The target was DNA-binding protein HU from Bacillota: MNKKELVEIVSVKHDLTKKEADILVDTVFDTMIETMMNGEKVLISGFGTFKVNERKARKGVSPKTKEAILIPESRTITFKPSNKLKDAMN

The starting binder was an antibody Fv: VH: EVQLVQSGAEVKKPGSSVKVSCKASGGSFRNSAISWVRQAPGQGLEWMGVIIPIEGYTNYAQKFQGRVTITADESTSTAYMELSSLRSEDTAVYYCARVLLGGYYRDYWGQGTLVTVSS VL: NFMLTQPHSVSESPGKTVTISCTRSSGGSGVLFVQWYQQRPGSAPTTVIYENKKRPSGVPDRFSGSIDSSSNSASLTISGLKTEDEADYYCQSVQFSRMILVFGGGTKLTVL

Backbone model:
């Protein structure tokens, strides 16, 4: 399933035009992205949690050269499914 | 070490087309969002569109829909913006701006390309 | 769809502090995400603040960014103002689902 297919389902189920449904779906994902860009988690009850993980700049050793290097700060996003979602999958 | 180098200035006649290039270095070219932004003399910045090569994704501002085409050549790490049916109002400096995906949202700008449309 | 509004111009004396506002229209949601650019005459824009508050390497710490969620606005603050800071300043946000860049109208900073 891609975004276009999701928009089409929302459009049919809620008696919306595809344009209206597209705006609604965009708003959901844009809000989630903006929240995470500010370092805040997104918790969707019954679905799961999107968590922002930040790693500070640190000293390390290059596995290739064996020399000391600076590892720059980085940011990742992880998803943890809710227990309800995990149980539904079994 | 992220760098964007654009093609040189161009003078065009009304009704013709222009194609501006933007050669990127540093980071993964295909895992980038590359936008084109123009600035008419004495005016602000105006977004024209974006390409994300890894996703095969393009999006154009409605004002330019039908006249603008944005493409990428991964073998040369170069993005292109082509604007057709040029008018005098299209006289502007055209910029490319790049964000490497998968990290902090930090963009880098090309030096700009002056396109002059005159009869 | 949303718009970003900036004052058209601001002015202040060398050594003083100036704040440039950037207000998102009511069409925006939740948490504000803003980039700030400096553009000197004849030059390309350069990033002075990214992700609301972060400074790229080489940008002086007298440049700072902030957001105010209650007023749906962001601010660029320049302390210890220098004549070389005289430029146009743009705020920019992103509609991430479509990767649309949204620019403010720009603010001309004059250092008197």
């Amino acid at each position: 399933m891609n975004k276009k297919e999701l928009v089409e389902i929302v459009s049919v189920k809620h008696d919306l035009t595809k344009k209206e449904a597209d705006i609604l779906v965009d708003t959901v994902f844009d809000t989630m992205i903006e929240t995470m860009m500010n370092g805040e988690k997104v918790l969707i009850s019954g679905f799961g949690t999107f968590k922002v993980n930040e790693r500070k700049a640190r000293k390390g050793v290059s596995p290739k050269t064996k020399e000391a290097i600076l590892i720059p700060e980085s940011r990742t996003i992880t998803f943890k499914p809710s227990n309800k979602l995990k149980d539904a999958m079994n | 070490e992220v760098q964007l180098v654009q093609s040189g200035a161009e003078v065009k006649k009304p009704g013709s087309s222009v194609k501006v290039s933007c050669k990127a270095s540093g980071g993964s070219f295909r895992n980038s969002a590359i936008s084109w932004v123009r600035q008419a003399p004495g005016q602000g910045l105006e977004w024209m569109g974006v390409i994300i090569p890894i996703e095969g994704y393009t999006n154009y501002a409605q004002k330019f829909q039908g006249r603008v085409t944005i493409t990428a050549d991964e073998s040369t790490s170069t993005a292109y913006m082509e604007l057709s049916s040029l008018r005098s109002e299209d006289t502007a400096v055209y910029y490319c701006a790049r964000v490497l995906l998968g990290g902090y949202y930090r963009d880098y700008w090309g030096q700009g390309t002056l396109v002059t449309v005159s009869s | 769809n949303f718009m970003l509004t900036q004052p058209h111009s601001v002015s202040e004396s060398p050594g003083k502090t100036v704040t440039i506002s950037c207000t998102r229209s009511s069409g925006g949601s939740g948490v504000l995400f803003v980039q700030w650019y400096q553009q000197r005459p004849g030059s390309a824009p350069t990033t002075v603040i990214y992700e609301n508050k972060k400074r790229p390497s080489g940008v002086p710490d007298r440049f700072s960014g902030s957001i105010d969620s209650s007023s749906n606005s962001a601010s660029l603050t320049i302390s210890g103002l220098k004549t070389e800071d005289e430029a146009d300043y743009y705020c920019q946000s992103v509609q991430f689902s479509r990767m649309i860049l949204v620019f403010g109208g720009g603010t001309k900073l004059t250092v008197l």

The site was a largely acidic helical stretch of the target, with D22, D26, D30 and E34 set among hydrophobic F29, I33 and M37 and polar N38. Target E54, E73 and R75 formed an adjoining patch. Numbering ran sequentially along each chain. All structures and binding effects here were predicted by a model, and none should be taken as an experimental result.

The first mutant combined heavy-chain Y104T with light-chain K54D. The tyrosine had rested against target E73 and R75, and the lysine had sat near the like-charged R75. This mutant was expected to be a weaker binder than the parent sequence, meaning the best design so far. It could not be placed reliably on the target, so contacts offered no explanation.

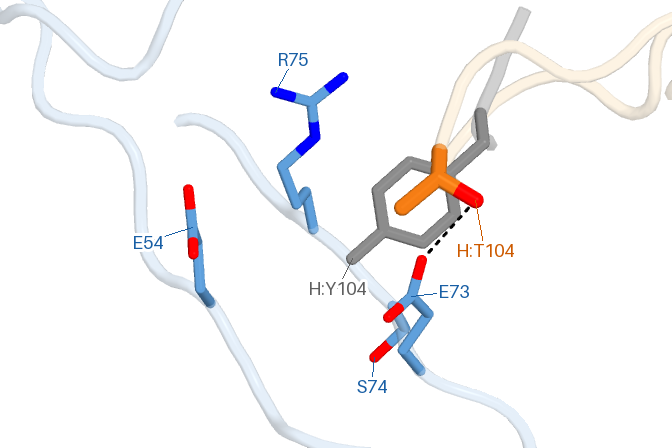
Heavy-chain Y104T is shown with the old side chain gray, the new one orange, and target E54, E73, S74 and R75 blue. Dashes in these pictures mark polar contacts in a single prediction; the text follows the consensus of the predictions, so the two can differ.

Light-chain E51N and K54Y replaced a glutamate that formed a salt bridge with target R75 and the lysine near that arginine. The prediction was a weaker binder, with no dependable pose. Losing the bridge may have outweighed any relief from repulsion.

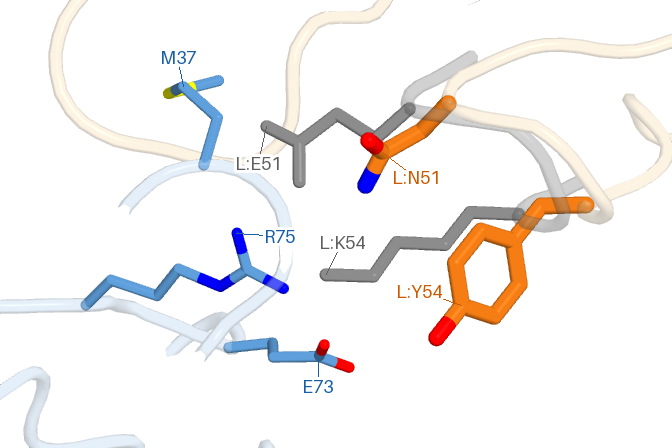
Light-chain E51N and K54Y appear with target M37, E73 and R75.

Next came heavy-chain G102S and light-chain S97G. The glycine had grazed target R75, while the serine had hydrogen-bonded to target D26 and D30. A weaker binder was expected. Its placement was uncertain, but removing a hydroxyl that served two carboxylates was a plausible cost.

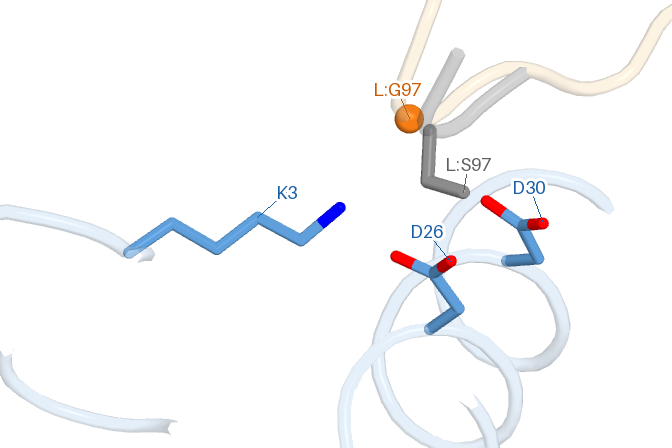
Light-chain S97G is shown beside target K3, D26 and D30.

Light-chain S29R and F96M changed a serine that brushed target T31 and E34, and a phenylalanine that lay against target I33, E34 and M37. This pair was expected to give a weaker binder, and no clear pose emerged. Flexible methionine may have covered that surface less well than a flat ring.

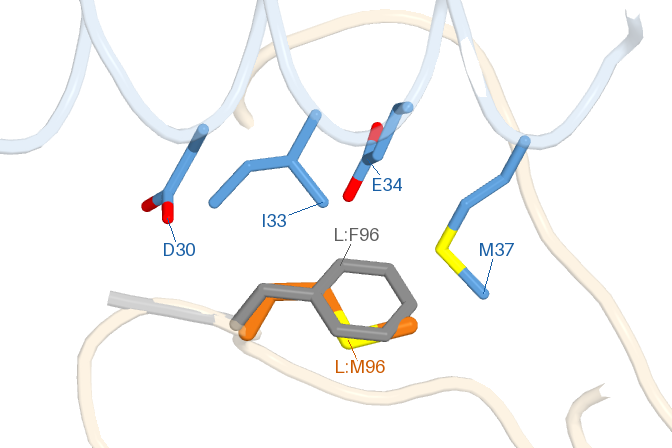
Light-chain F96M appears with target D30, I33, E34 and M37.

Heavy-chain Y105R arrived with light-chain F33R and N52D. Both rings had touched target M37, and the asparagine had hydrogen-bonded to target N38. The expectation was a weaker binder. The geometry was unresolved, though two charged arginines probably made poor neighbours for a methionine.

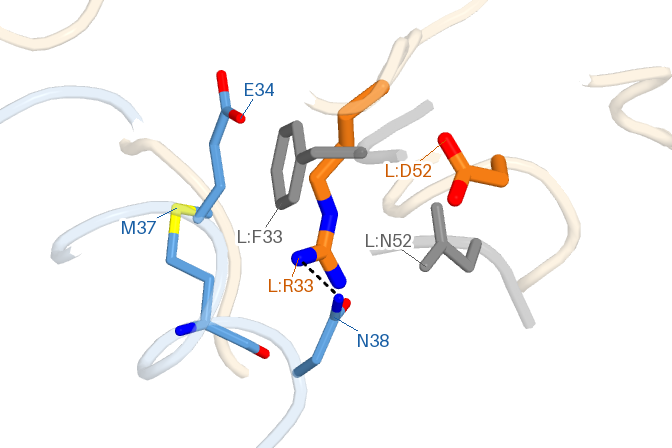
Light-chain F33R and N52D are drawn with target E34, M37 and N38.

Heavy-chain G103E and Y105K altered CDR-H3, where the glycine had skimmed target R75 and the tyrosine had leaned on target M37. The mutant was expected to be a weaker binder and lacked a reliable pose. Again a charge had replaced a ring beside target M37, a possible cause that neither mutant isolated.

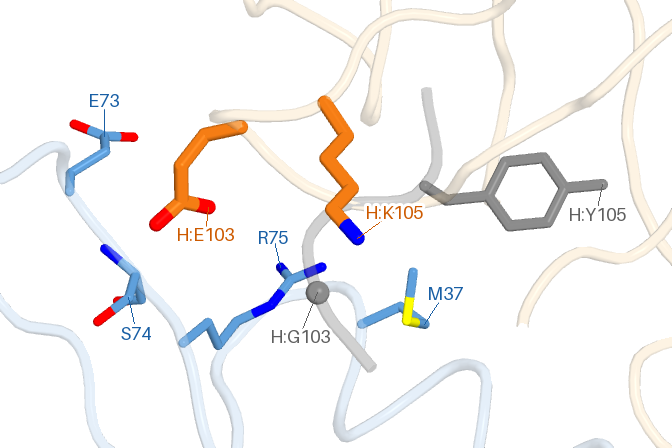
Heavy-chain Y105K and G103E are overlaid on the parent pose with target M37, E73, S74 and R75.

Heavy-chain Y104G removed the ring lying on target E73 and R75, and light-chain Q95D replaced a glutamine at the fringe of target D26 and D30. A weaker binder was predicted, with no settled placement. An added acid near two aspartates may have been repelled, and glycine may have loosened the loop.

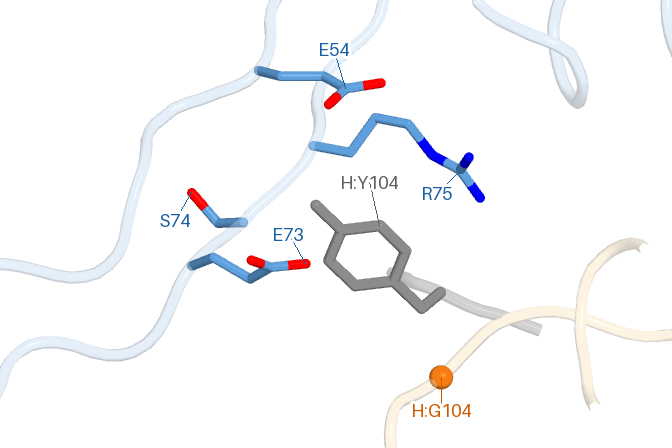
Heavy-chain Y104G is overlaid on the parent pose with target E54, E73, S74 and R75.

Heavy-chain G102P and light-chain N52D changed a glycine that scarcely reached target R75 and an asparagine bonded to target N38. Together they were expected to make a weaker binder, leaving the starting design as the parent sequence. No trustworthy pose showed why, although aspartate, unlike asparagine, would normally offer no side-chain hydrogen-bond donor.

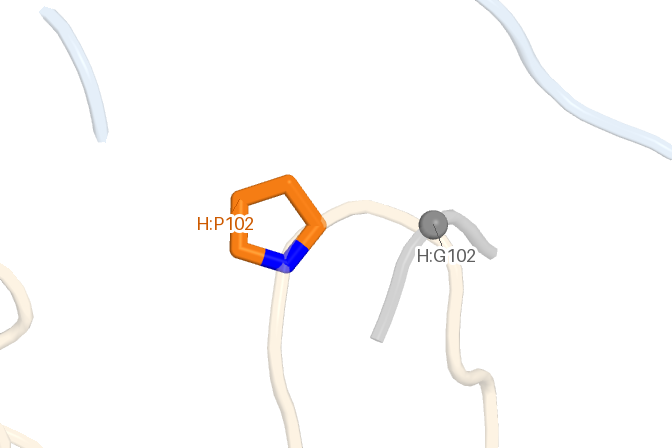
Heavy-chain G102P is overlaid on the parent pose, with no target residue near enough to draw.

Light-chain Q95K and S97F both faced target D26 and D30, which the glutamine had grazed and the serine had hydrogen-bonded. This mutant was expected to bind about as well as the parent sequence, and was not kept. The lysine only brushed target D30. The phenylalanine retained the backbone bond to that residue and packed against target K3, D26, F29 and I33, perhaps making up for the lost hydroxyl.

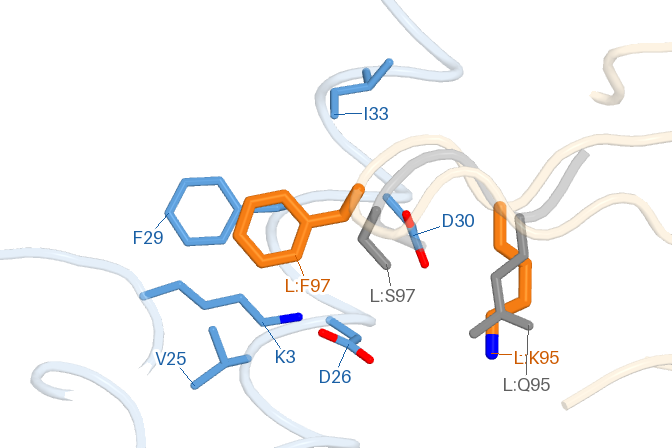
Light-chain S97F and Q95K appear with target K3, V25, D26, F29, D30 and I33.

Light-chain V31S and S97T replaced a valine resting on target N38 and the serine bonded to target D26 and D30. The result was expected to be a stronger binder and became the parent sequence. The new serine touched target E34 and hydrogen-bonded to target N38, which also gained a backbone bond with light-chain L32. Threonine kept the bonds to both aspartates and added packing against target F29 and D30, plausibly through its extra methyl group. Either change could have supplied the benefit.

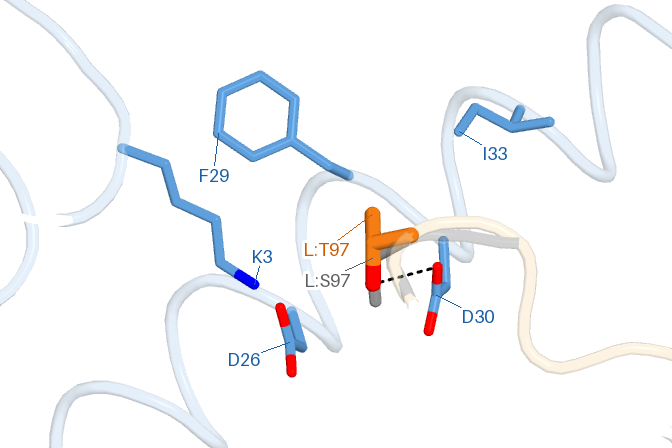
Light-chain S97T is shown with target K3, D26, F29, D30 and I33.

Heavy-chain Y104P was then joined by light-chain S31N and F33V. The tyrosine had covered target E73, S74 and R75, the serine had met target E34 and N38, and the phenylalanine had touched target M37. A stronger binder was expected, and all three changes were carried forward. Proline kept contact with target E73, asparagine hydrogen-bonded to target T35, and valine lay against target E34 and M37. Light-chain E51 also reached target M37, and light-chain K54 gained a salt bridge to target E73. Proline may have stiffened CDR-H3 in a way that threonine and glycine could not.

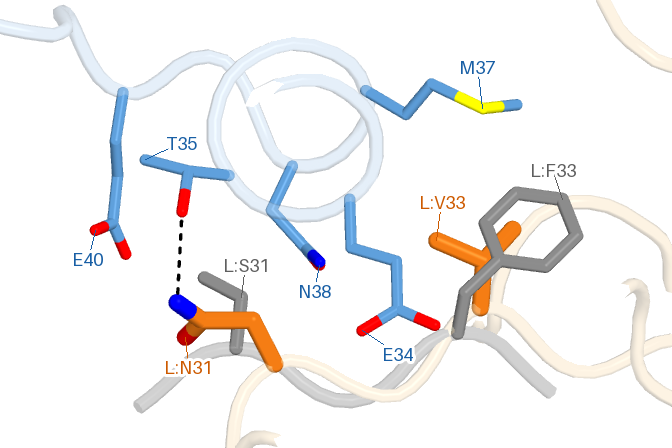
Light-chain S31N and F33V appear with target E34, T35, M37, N38 and E40.

Light-chain E51I and K54N removed two charges from CDR-L2. The glutamate had touched target M37 and paired with target R75, while the lysine had bridged target E54 and E73. This mutant was expected to be a weaker binder and was dropped. Isoleucine still met the methionine, but asparagine found no steady partner, so the lost salt bridges were the likely cause.

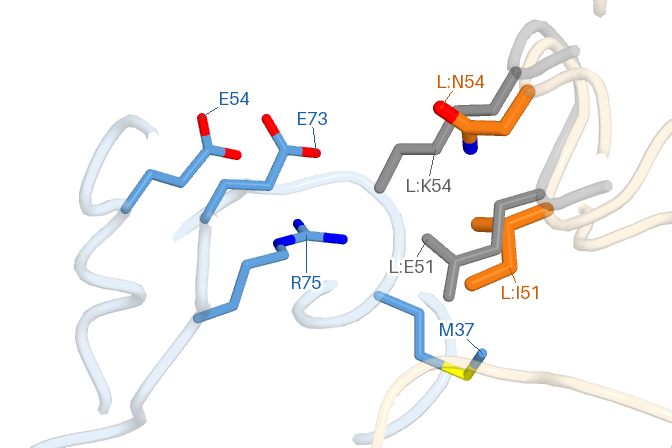
Light-chain E51I and K54N are drawn with target M37, E54, E73 and R75.

Heavy-chain P104I and light-chain T97N replaced the proline on target E73 and the threonine engaging target D26, F29 and D30. Here the prediction was a far weaker binder, and the parent sequence stayed. Without a reliable pose, the cause remained open. The heavy-chain loop may have lost rigidity, or asparagine may have fitted poorly between the aspartates and the aromatic ring.

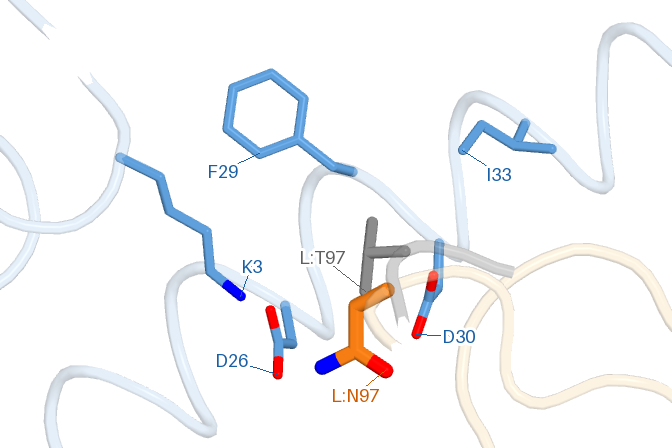
Light-chain T97N is overlaid on the parent pose with target K3, D26, F29, D30 and I33.

Light-chain N31S and Q95K followed. The asparagine had contacted target E34, T35 and N38, and the glutamine had just reached target D30. Expected to be a stronger binder, this mutant became the parent sequence. Serine hydrogen-bonded to target N38, replacing a bond to target T35 and a backbone bond to target N38, while lysine still only grazed target D30. The contacts did not clearly explain the gain, though longer-range attraction between lysine and the acidic helix may have helped.

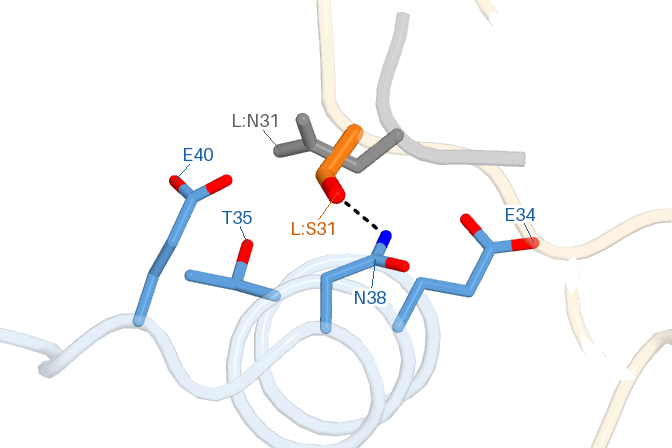
Light-chain N31S appears with target E34, T35, N38 and E40.

Light-chain S31A and R98G changed the serine bonded to target N38 and an arginine that bridged target D22 and D26 near the like-charged target K3. A weaker binder was expected, so neither change was kept. Alanine touched only target E34, and glycine made no lasting contact. Light-chain K95 now formed salt bridges with target D26 and D30, apparently too little to offset the losses.

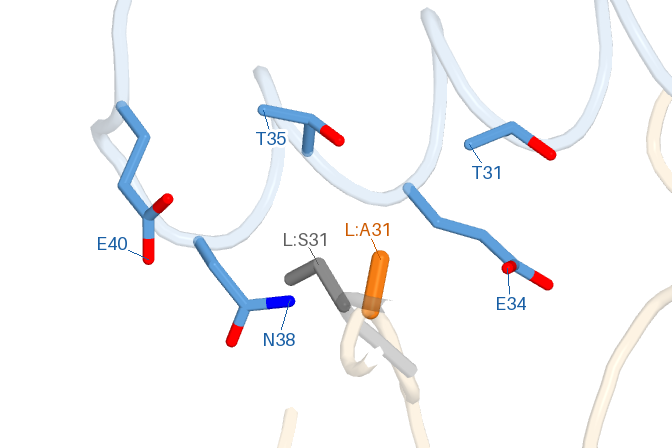
Light-chain S31A is shown with target T31, E34, T35, N38 and E40.

Light-chain V33F and N52S replaced the valine on target E34 and M37 and the asparagine bonded to target N38. This pair was expected to yield a stronger binder and was retained. The restored phenylalanine spread across target E34, M37 and N38, with a backbone bond to that glutamate, and serine preserved the bond to target N38. Heavy-chain Y105 regained target M37 and light-chain Y50 hydrogen-bonded to target E73, although light-chain S31 and E51 lost some packing. The smaller serine may have given the ring room to settle.

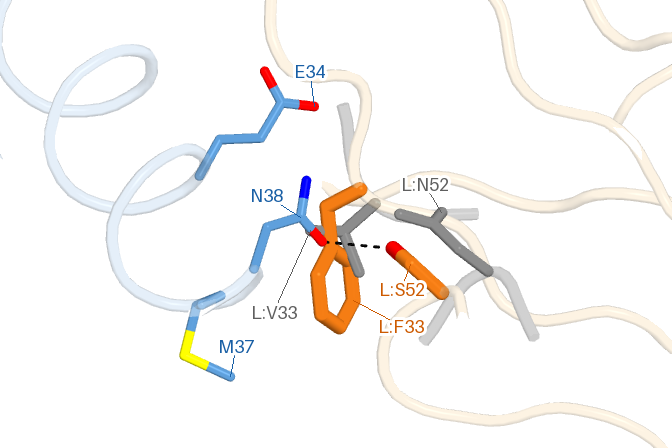
Light-chain V33F and N52S appear with target E34, M37 and N38.

That mutant was the best design overall: VH: EVQLVQSGAEVKKPGSSVKVSCKASGGSFRNSAISWVRQAPGQGLEWMGVIIPIEGYTNYAQKFQGRVTITADESTSTAYMELSSLRSEDTAVYYCARVLLGGPYRDYWGQGTLVTVSS VL: NFMLTQPHSVSESPGKTVTISCTRSSGGSGSLFVQWYQQRPGSAPTTVIYESKKRPSGVPDRFSGSIDSSSNSASLTISGLKTEDEADYYCQSVKFTRMILVFGGGTKLTVL

It carried heavy-chain Y104P and light-chain V31S, N52S, Q95K and S97T. Its interface was modelled with confidence, and it was expected to be a far stronger binder than the start.

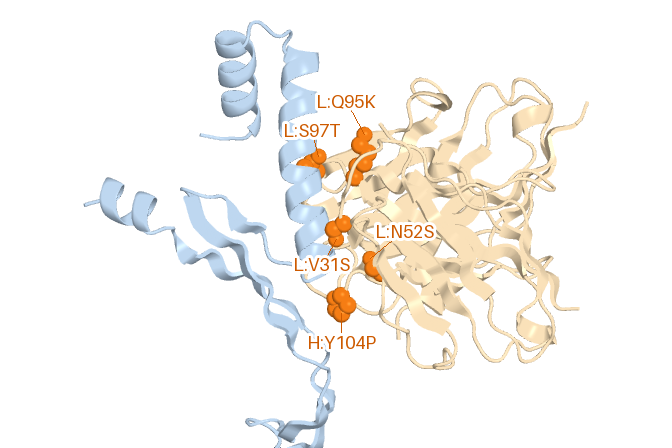
The final complex shows the target in pale blue and the binder in pale orange, with side chains that differ from the start as orange spheres.

So what did this target want? Because changes always came in groups, the preferences at single positions remained inferences. The predictions favored an interface carried mostly by the light chain, with the aromatic rings of light-chain F33 and F96 and heavy-chain Y105 gathered around target M37. Beside that core they favored small hydroxyl side chains, namely light-chain S31 and S52 at target N38 and light-chain T97 at target F29 and D30. Compact, rigid heavy-chain P104 suited the edge by target E73.

Around the rim, the predictions favored complementary charges: light-chain R98 for target D22 and D26, light-chain R24 for target E34, light-chain E51 for target R75, and light-chain K54 for target E54 and E73. They disfavored mutants that removed salt bridges, replaced the rings at target M37 with charged side chains, or put aspartate at light-chain positions 52, 54 or 95.